The starting design was an 87-residue minibinder of two helices, with no reliably modelled position on its target, a BRCT domain-containing protein from Emticicia. All structures and binding outcomes here were computed rather than measured.

Target sequence: MNNTEQLKQDMDKFLLDLGINNIFDKELYGSLKDTIVITLNKQTADEEFKTIVRDGLSQAKILISGHISSKNDFWIEDIENGYLAGKVLEIDSILEQI

Starting design: SEEAEKLIKKIKKILKKLEKIWDEAREIYHELMAELDEELSESEDEEEKAEIEAQKRALFQFALGVRAELMKRMDELEDIIDELEAQ

Computed backbone of the complex, before any changes:
């Protein structure tokens, strides 16, 4: 399996759900985060991998932050309990590493 | 103040209109994707399939970009509401 191809597919699906379908896929987010963190910690990420992560997570941050600000009805429970704000912080931490 | 509340009400109405416009755009996105999927299913030429997949990716990236920009502008409007409510 080409890890970079899998990352791209998973990121696209996550962003499609997040931005277009009003779904935060918590399991896919967790899988994406774990893969990214492991790869960065091993220092085996090439520039293509880093570009996919940087572009994808930057866009995810904008979308999540927008949902938080708009108090979107589909997400209100995860906004009020701080879950989504926590994900923005996790994304910022990853982006600072790359 | 009563004037701040009137402005807040107008801004909230604009935000709701923007969400409705995006809902309509999302339906158009799905219609266009369905058309590209149909073209893909009817194609037997691998080069043509690759071109259709490229078009699907371009449409997907464009729609995400539009959504992200819209959310950014709406966030700016929410900030204005927050400032007005602090009066």
């Amino acid at each position: 399996m080409n890890n970079t191809e899998q990352l791209k597919q998973d990121m696209d699906k996550f962003l499609l759900d997040l931005g277009i379908n009003n779904i935060f896929d918590k399991e896919l987010y967790g899988s994406l985060k774990d893969t990214i963190v492991i790869t960065l910690n091993k220092q085996t990420a090439d520039e293509e991998f880093k570009t996919i992560v940087r572009d994808g997570l930057s866009q995810a941050k904008i979308l999540i932050s927008g949902h938080i600000s708009s108090k979107n009805d589909f997400w209100i429970e995860d906004i009020e309990n701080g879950y989504l704000a926590g994900k923005v912080l996790e994304i910022d931490s990853i982006l600072e590493q790359i | 103040s009563e004037e701040a509340e009137k402005l807040i009400k107008k801004i909230k109405k604009i935000l709701k209109k923007l969400e409705k416009i995006w809902d309509e755009a999302r339906e158009i996105y799905h219609e266009l994707m369905a058309e590209l999927d149909e073209e893909l299913s009817e194609s037997e030429d691998e080069e043509e399939k690759a071109e259709i997949e490229a078009q699907k990716r371009a449409l997907f990236q464009f729609a995400l970009g539009v959504r992200a920009e819209l959310m950014k502008r709406m966030d700016e409007l929410e900030d204005i509401i927050d400032e007005l409510e602090a009066q």

The R67L/D75N mutant was predicted to underperform the starting design, which remained the current lead. Both edits removed charges from the binder's second helix, but neither sequence settled on the target, so no contacts explained the difference.

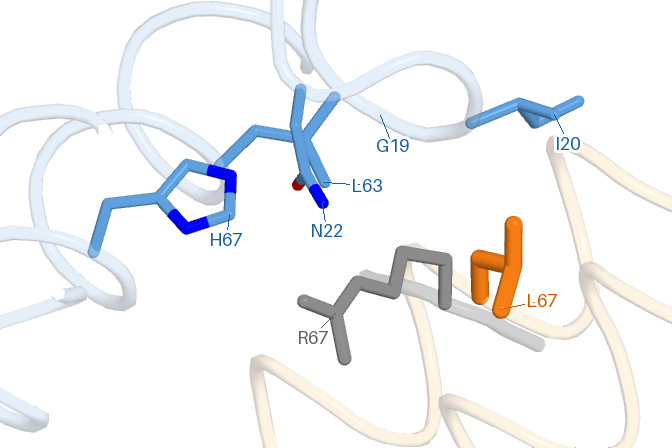
R67L near target Gly19, Ile20 and Asn22, with the old side chain gray, the new one orange and target residues blue. In every panel, a dashed line is a polar contact in that particular model; only those that persist from model to model count as bonds in the text.

Against the target, E19K/W22D/M74A was predicted to perform better and became the current lead. A defined pose emerged, with binder Lys19 and Ala74 resting on target Phe74, and Lys19 forming a salt bridge to target Glu77. Binder Asp22 made no consistent contact. Charge reversal and reduced bulk may together have accommodated this target loop.

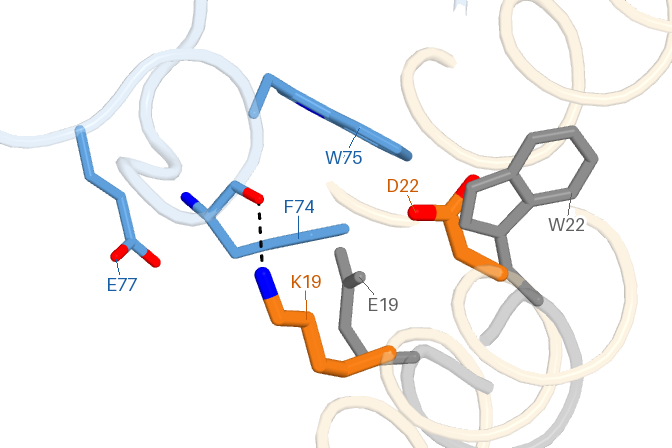
E19K/W22D near target Phe74, Trp75 and Glu77, with the old binder superposed on the new pose.

Grafting A25V/M71R onto the current lead improved its modelled grip, and both edits were kept. Binder Arg71 retained methionine's packing against target Ser70 and Trp75 and also reached Gly66. Binder position 25 stayed clear of the target, making the longer arginine the likelier, though unproven, contributor.

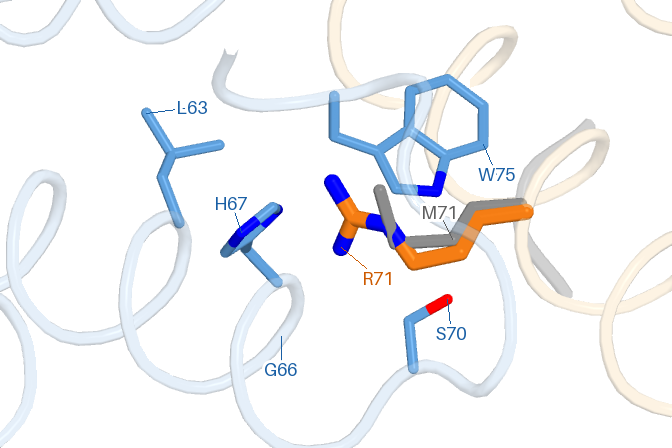
M71R beside target Gly66, Ser70 and Trp75.

For predicted binding, K19M/A63L/R71H was very harmful, leaving no reliable pose. Binder Lys19 had lain against target Phe74, Ala63 had grazed Ile20, and Arg71 had spanned Gly66, Ser70 and Trp75. Lost charge, leucine's bulk or histidine's shorter reach could each have contributed.

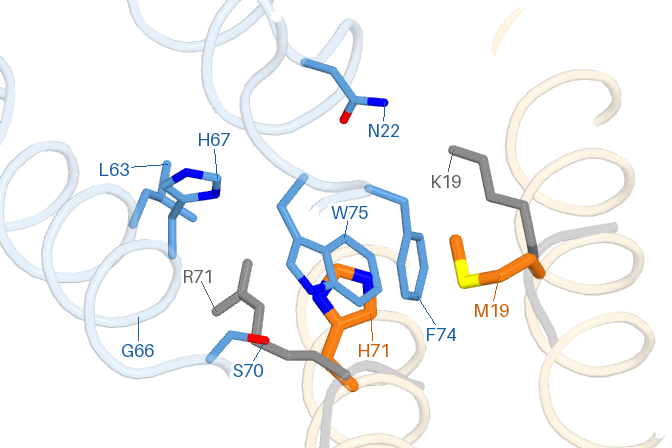
R71H/K19M superposed on the earlier pose, near target Ser70, Phe74 and Trp75.

With D22E/R71Y, the computed result was a large loss relative to the current lead, and the pose became uncertain. Binder Asp22 had by then been packing against target Phe74 and Trp75, the latter shared with binder Arg71. A longer acid and a rigid ring may have fitted poorly around these aromatics.

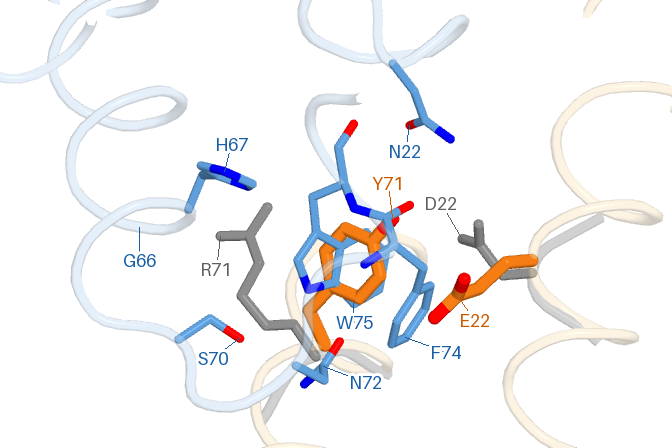
R71Y/D22E superposed on the earlier pose, near target Ser70, Phe74 and Trp75.

The H30F/R71M mutant's predicted binding fell far short of the current lead's. Binder Phe30 packed on target Ile20 but could not make histidine's hydrogen bond to Asn21, and binder Tyr29 lost contact with Ile20. Binder Met71 held only target Trp75, releasing Gly66 and Ser70. The new hydrophobic contact apparently could not offset these losses.

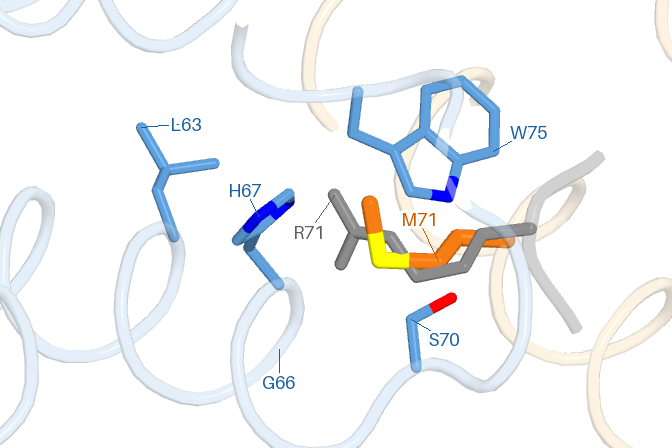
R71M near target Gly66, Ser70 and Trp75.

L64Y/R67W/A74N performed much worse in the prediction, with no dependable placement. Binder Leu64 had packed on target Gly19 and Gln59, while binder Ala74 had brushed Asn72. Binder Arg67 had hydrogen-bonded to target Asn22 and the backbone of Gly19 and Ile20, a network tryptophan was unlikely to reproduce.

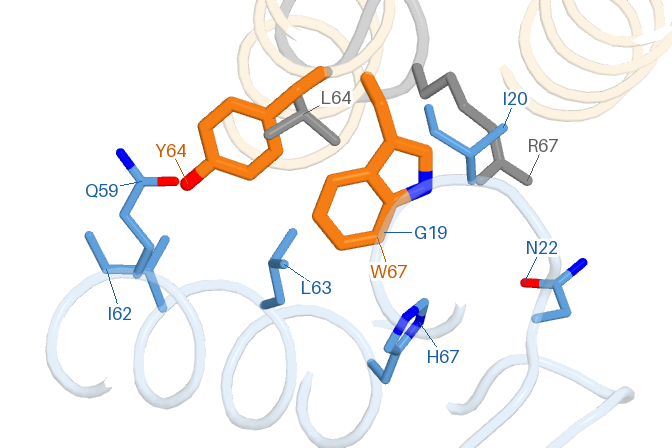
R67W/L64Y near target Gly19, Ile20, Asn22 and Gln59.

Adding D22M/D75W greatly loosened the modelled grip and left the pose unresolved. Binder Asp75 had hydrogen-bonded to target Ser70, Asn72 and the Lys71 backbone. Tryptophan replaced that compact acceptor with a bulky ring, although methionine may also have disturbed binder Asp22's packing on target Phe74 and Trp75.

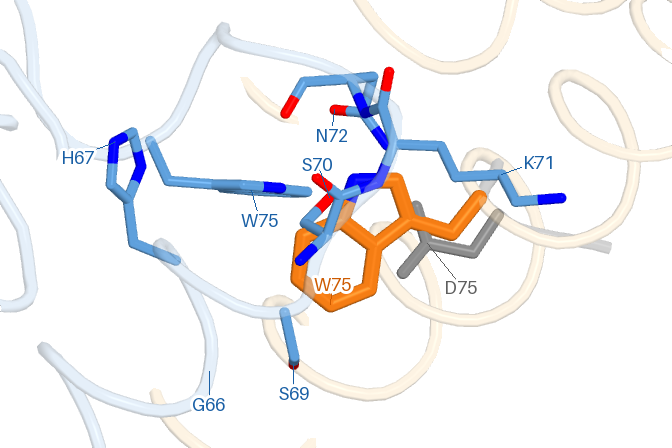
D75W superposed on the earlier pose, near target Ser70, Lys71 and Asn72.

L64I/D75A was severely detrimental to predicted binding, yielding no credible pose. Alanine removed binder Asp75's hydrogen-bonding group without adding bulk, suggesting that the target loop needed a polar partner. However, isoleucine's branching could also have spoiled binder Leu64's fit against target Gly19 and Gln59.

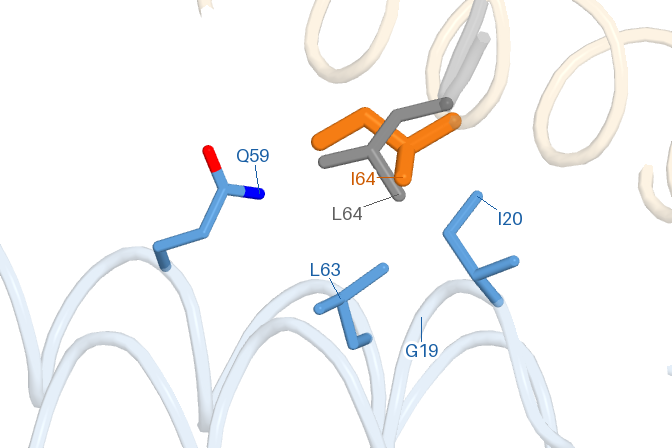
L64I near target Gly19 and Gln59.

For Q61A/A74N/D79Q, the prediction was a steep loss, without a settled pose. The edits removed binder Gln61's hydrogen bond to target Gln59 and binder Asp79's salt bridge to target Lys71. They also enlarged binder Ala74 beside target Asn72, where room may have been limited.

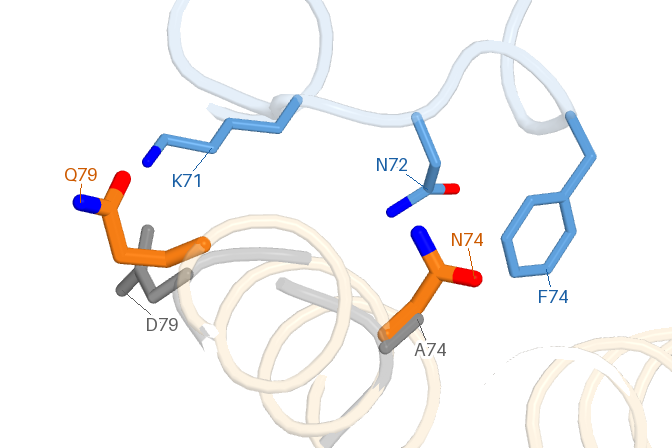
D79Q/A74N superposed on the earlier pose, near target Lys71, Asn72 and Phe74.

The L15I/A63V/E78Q mutant was predicted to outperform the current lead and replaced it. Binder Val63 packed against target Ile20, which alanine had only grazed. Binder Ile15 newly brushed target Asn72, and Gln78 preserved glutamate's packing on target Lys71. Binder Asp75 and the Ala74 backbone also gained hydrogen bonds to target Asn72. These adjustments suggested a snugger fit, though no edit was isolated.

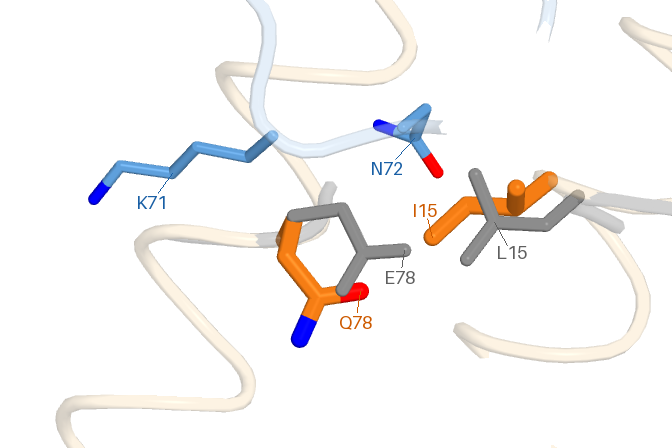
E78Q/L15I beside target Lys71 and Asn72.

Y29R/R71E/D82Q was expected to perform far worse, and its placement was unreliable. Binder Tyr29 had covered hydrophobic target Leu16 and Ile20, an unpromising site for a charge. The other edits reversed binder Arg71's charge beside target Trp75 and removed binder Asp82's salt bridge to target Lys71.

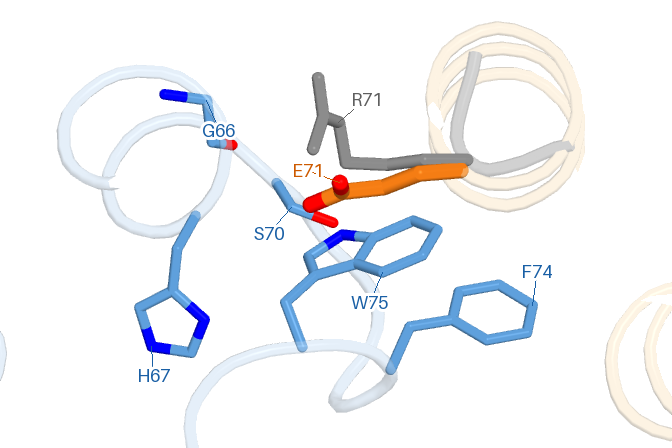
R71E superposed on the earlier pose, near target Gly66, Ser70 and Trp75.

Introducing I15F/R67Q sharply weakened the modelled grip, and no clear pose survived. Glutamine, shorter and uncharged, probably could not sustain binder Arg67's bonds to target Gly19, Ile20 and Asn22 while resting on Trp75. Phenylalanine also added bulk where binder Ile15 had just reached target Asn72.

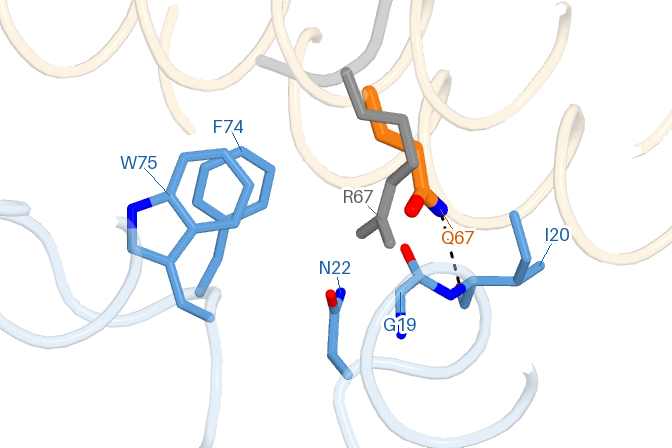
R67Q near target Gly19, Ile20, Asn22 and Trp75.

For predicted binding, E3L/E5K/D82E was essentially inconsequential and was not carried forward. Binder positions 3 and 5 made no lasting target contact before or after. Binder Glu82 kept the salt bridge to target Lys71 and added packing, suggesting that either acid served here.

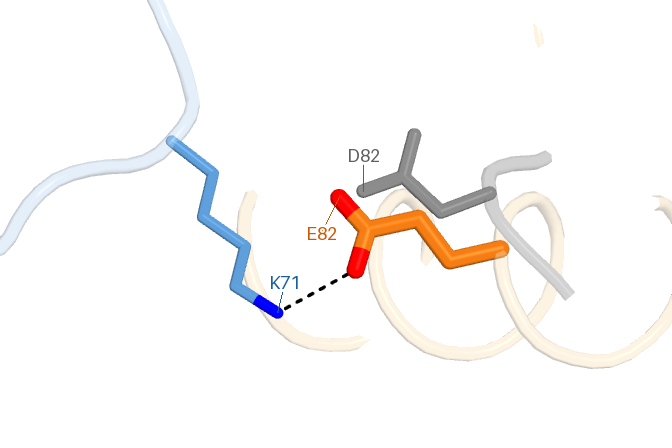
D82E beside target Lys71.

With L64I/R67Q/D75S, the computed result was a heavy loss and an indeterminate pose. The edits reshaped binder Leu64 against target Gly19 and Gln59, and shortened both Arg67 and Asp75. Although still polar, glutamine and serine probably lacked the reach and charge to hold the target around Asn22 and Asn72, respectively.

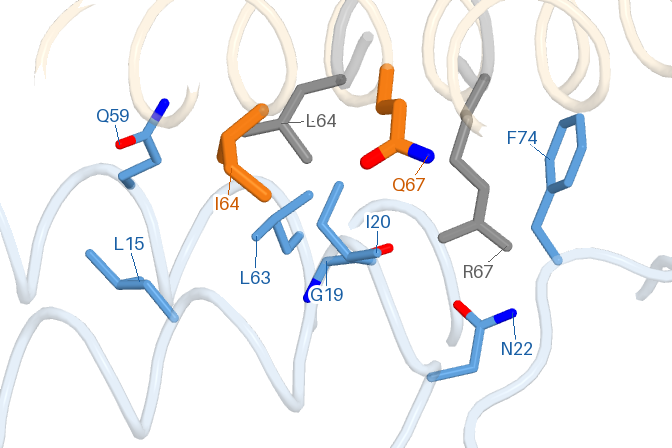
L64I/R67Q near target Gly19, Ile20, Asn22 and Gln59.

The R26F/A74N/D82N mutant was predicted to underperform the current lead by a wide margin, with no trustworthy pose. Phenylalanine could not supply binder Arg26's hydrogen bond to the target Ile20 backbone, and Asn82 lacked the charge to pair with target Lys71. Asparagine may also have crowded the site where binder Ala74 met target Phe74.

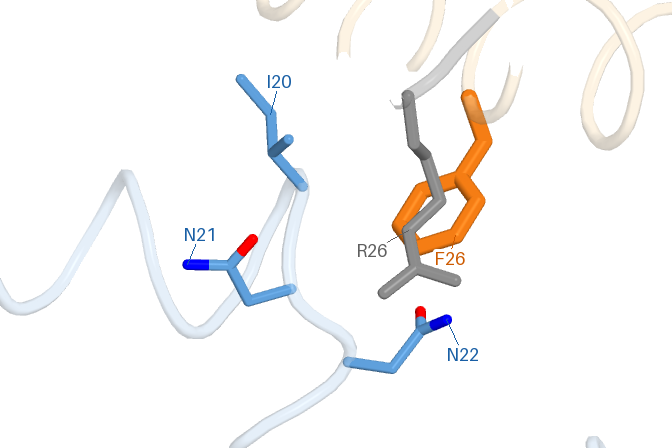
R26F near target Ile20, Asn21 and Asn22.

The best design overall combined E19K/W22D/M74A, A25V/M71R and L15I/A63V/E78Q. It had a confidently modelled interface and far better predicted binding than the start.

Final design: SEEAEKLIKKIKKIIKKLKKIDDEVREIYHELMAELDEELSESEDEEEKAEIEAQKRALFQFVLGVRAELRKRADELQDIIDELEAQ

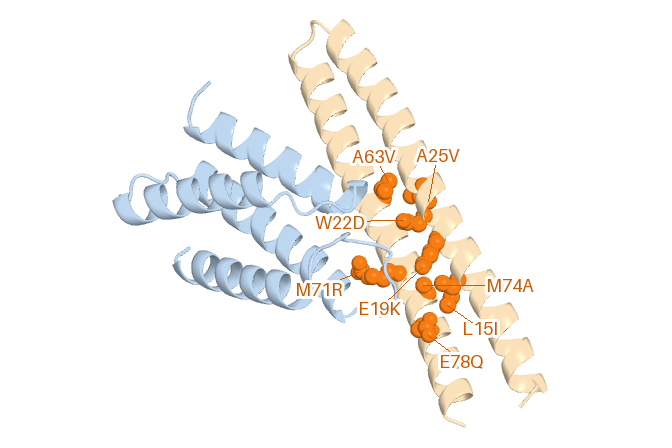
The final complex, with the target pale blue, the binder pale orange and side chains differing from the start as orange spheres.

Because edits always came in groups, individual preferences remained inferences. At the target's Leu15 to Asn22 stretch, the predictions favored hydrophobic cover from binder Tyr29, Phe60, Val63 and Leu64. Around this, binder Arg26 and Arg67 donated hydrogen bonds to the target backbone, while binder His30 and Gln61 bonded to target Asn21 and Gln59.

At the target's Ser70 to Trp75 loop, they favored a long arginine at binder position 71, a small alanine at 74 and a hydrogen-bonding aspartate at 75. Binder Lys19 and Asp22 lay against target Phe74, with the lysine finally pairing with target Asp73. Acids at binder positions 79 and 82 complemented target Lys71, while neutral Gln78 sufficed for packing. The predictions argued against replacing binder Arg67, Arg71 or Asp75, putting isoleucine or tyrosine at 64 or asparagine at 74, and neutralizing the acids at 79 and 82.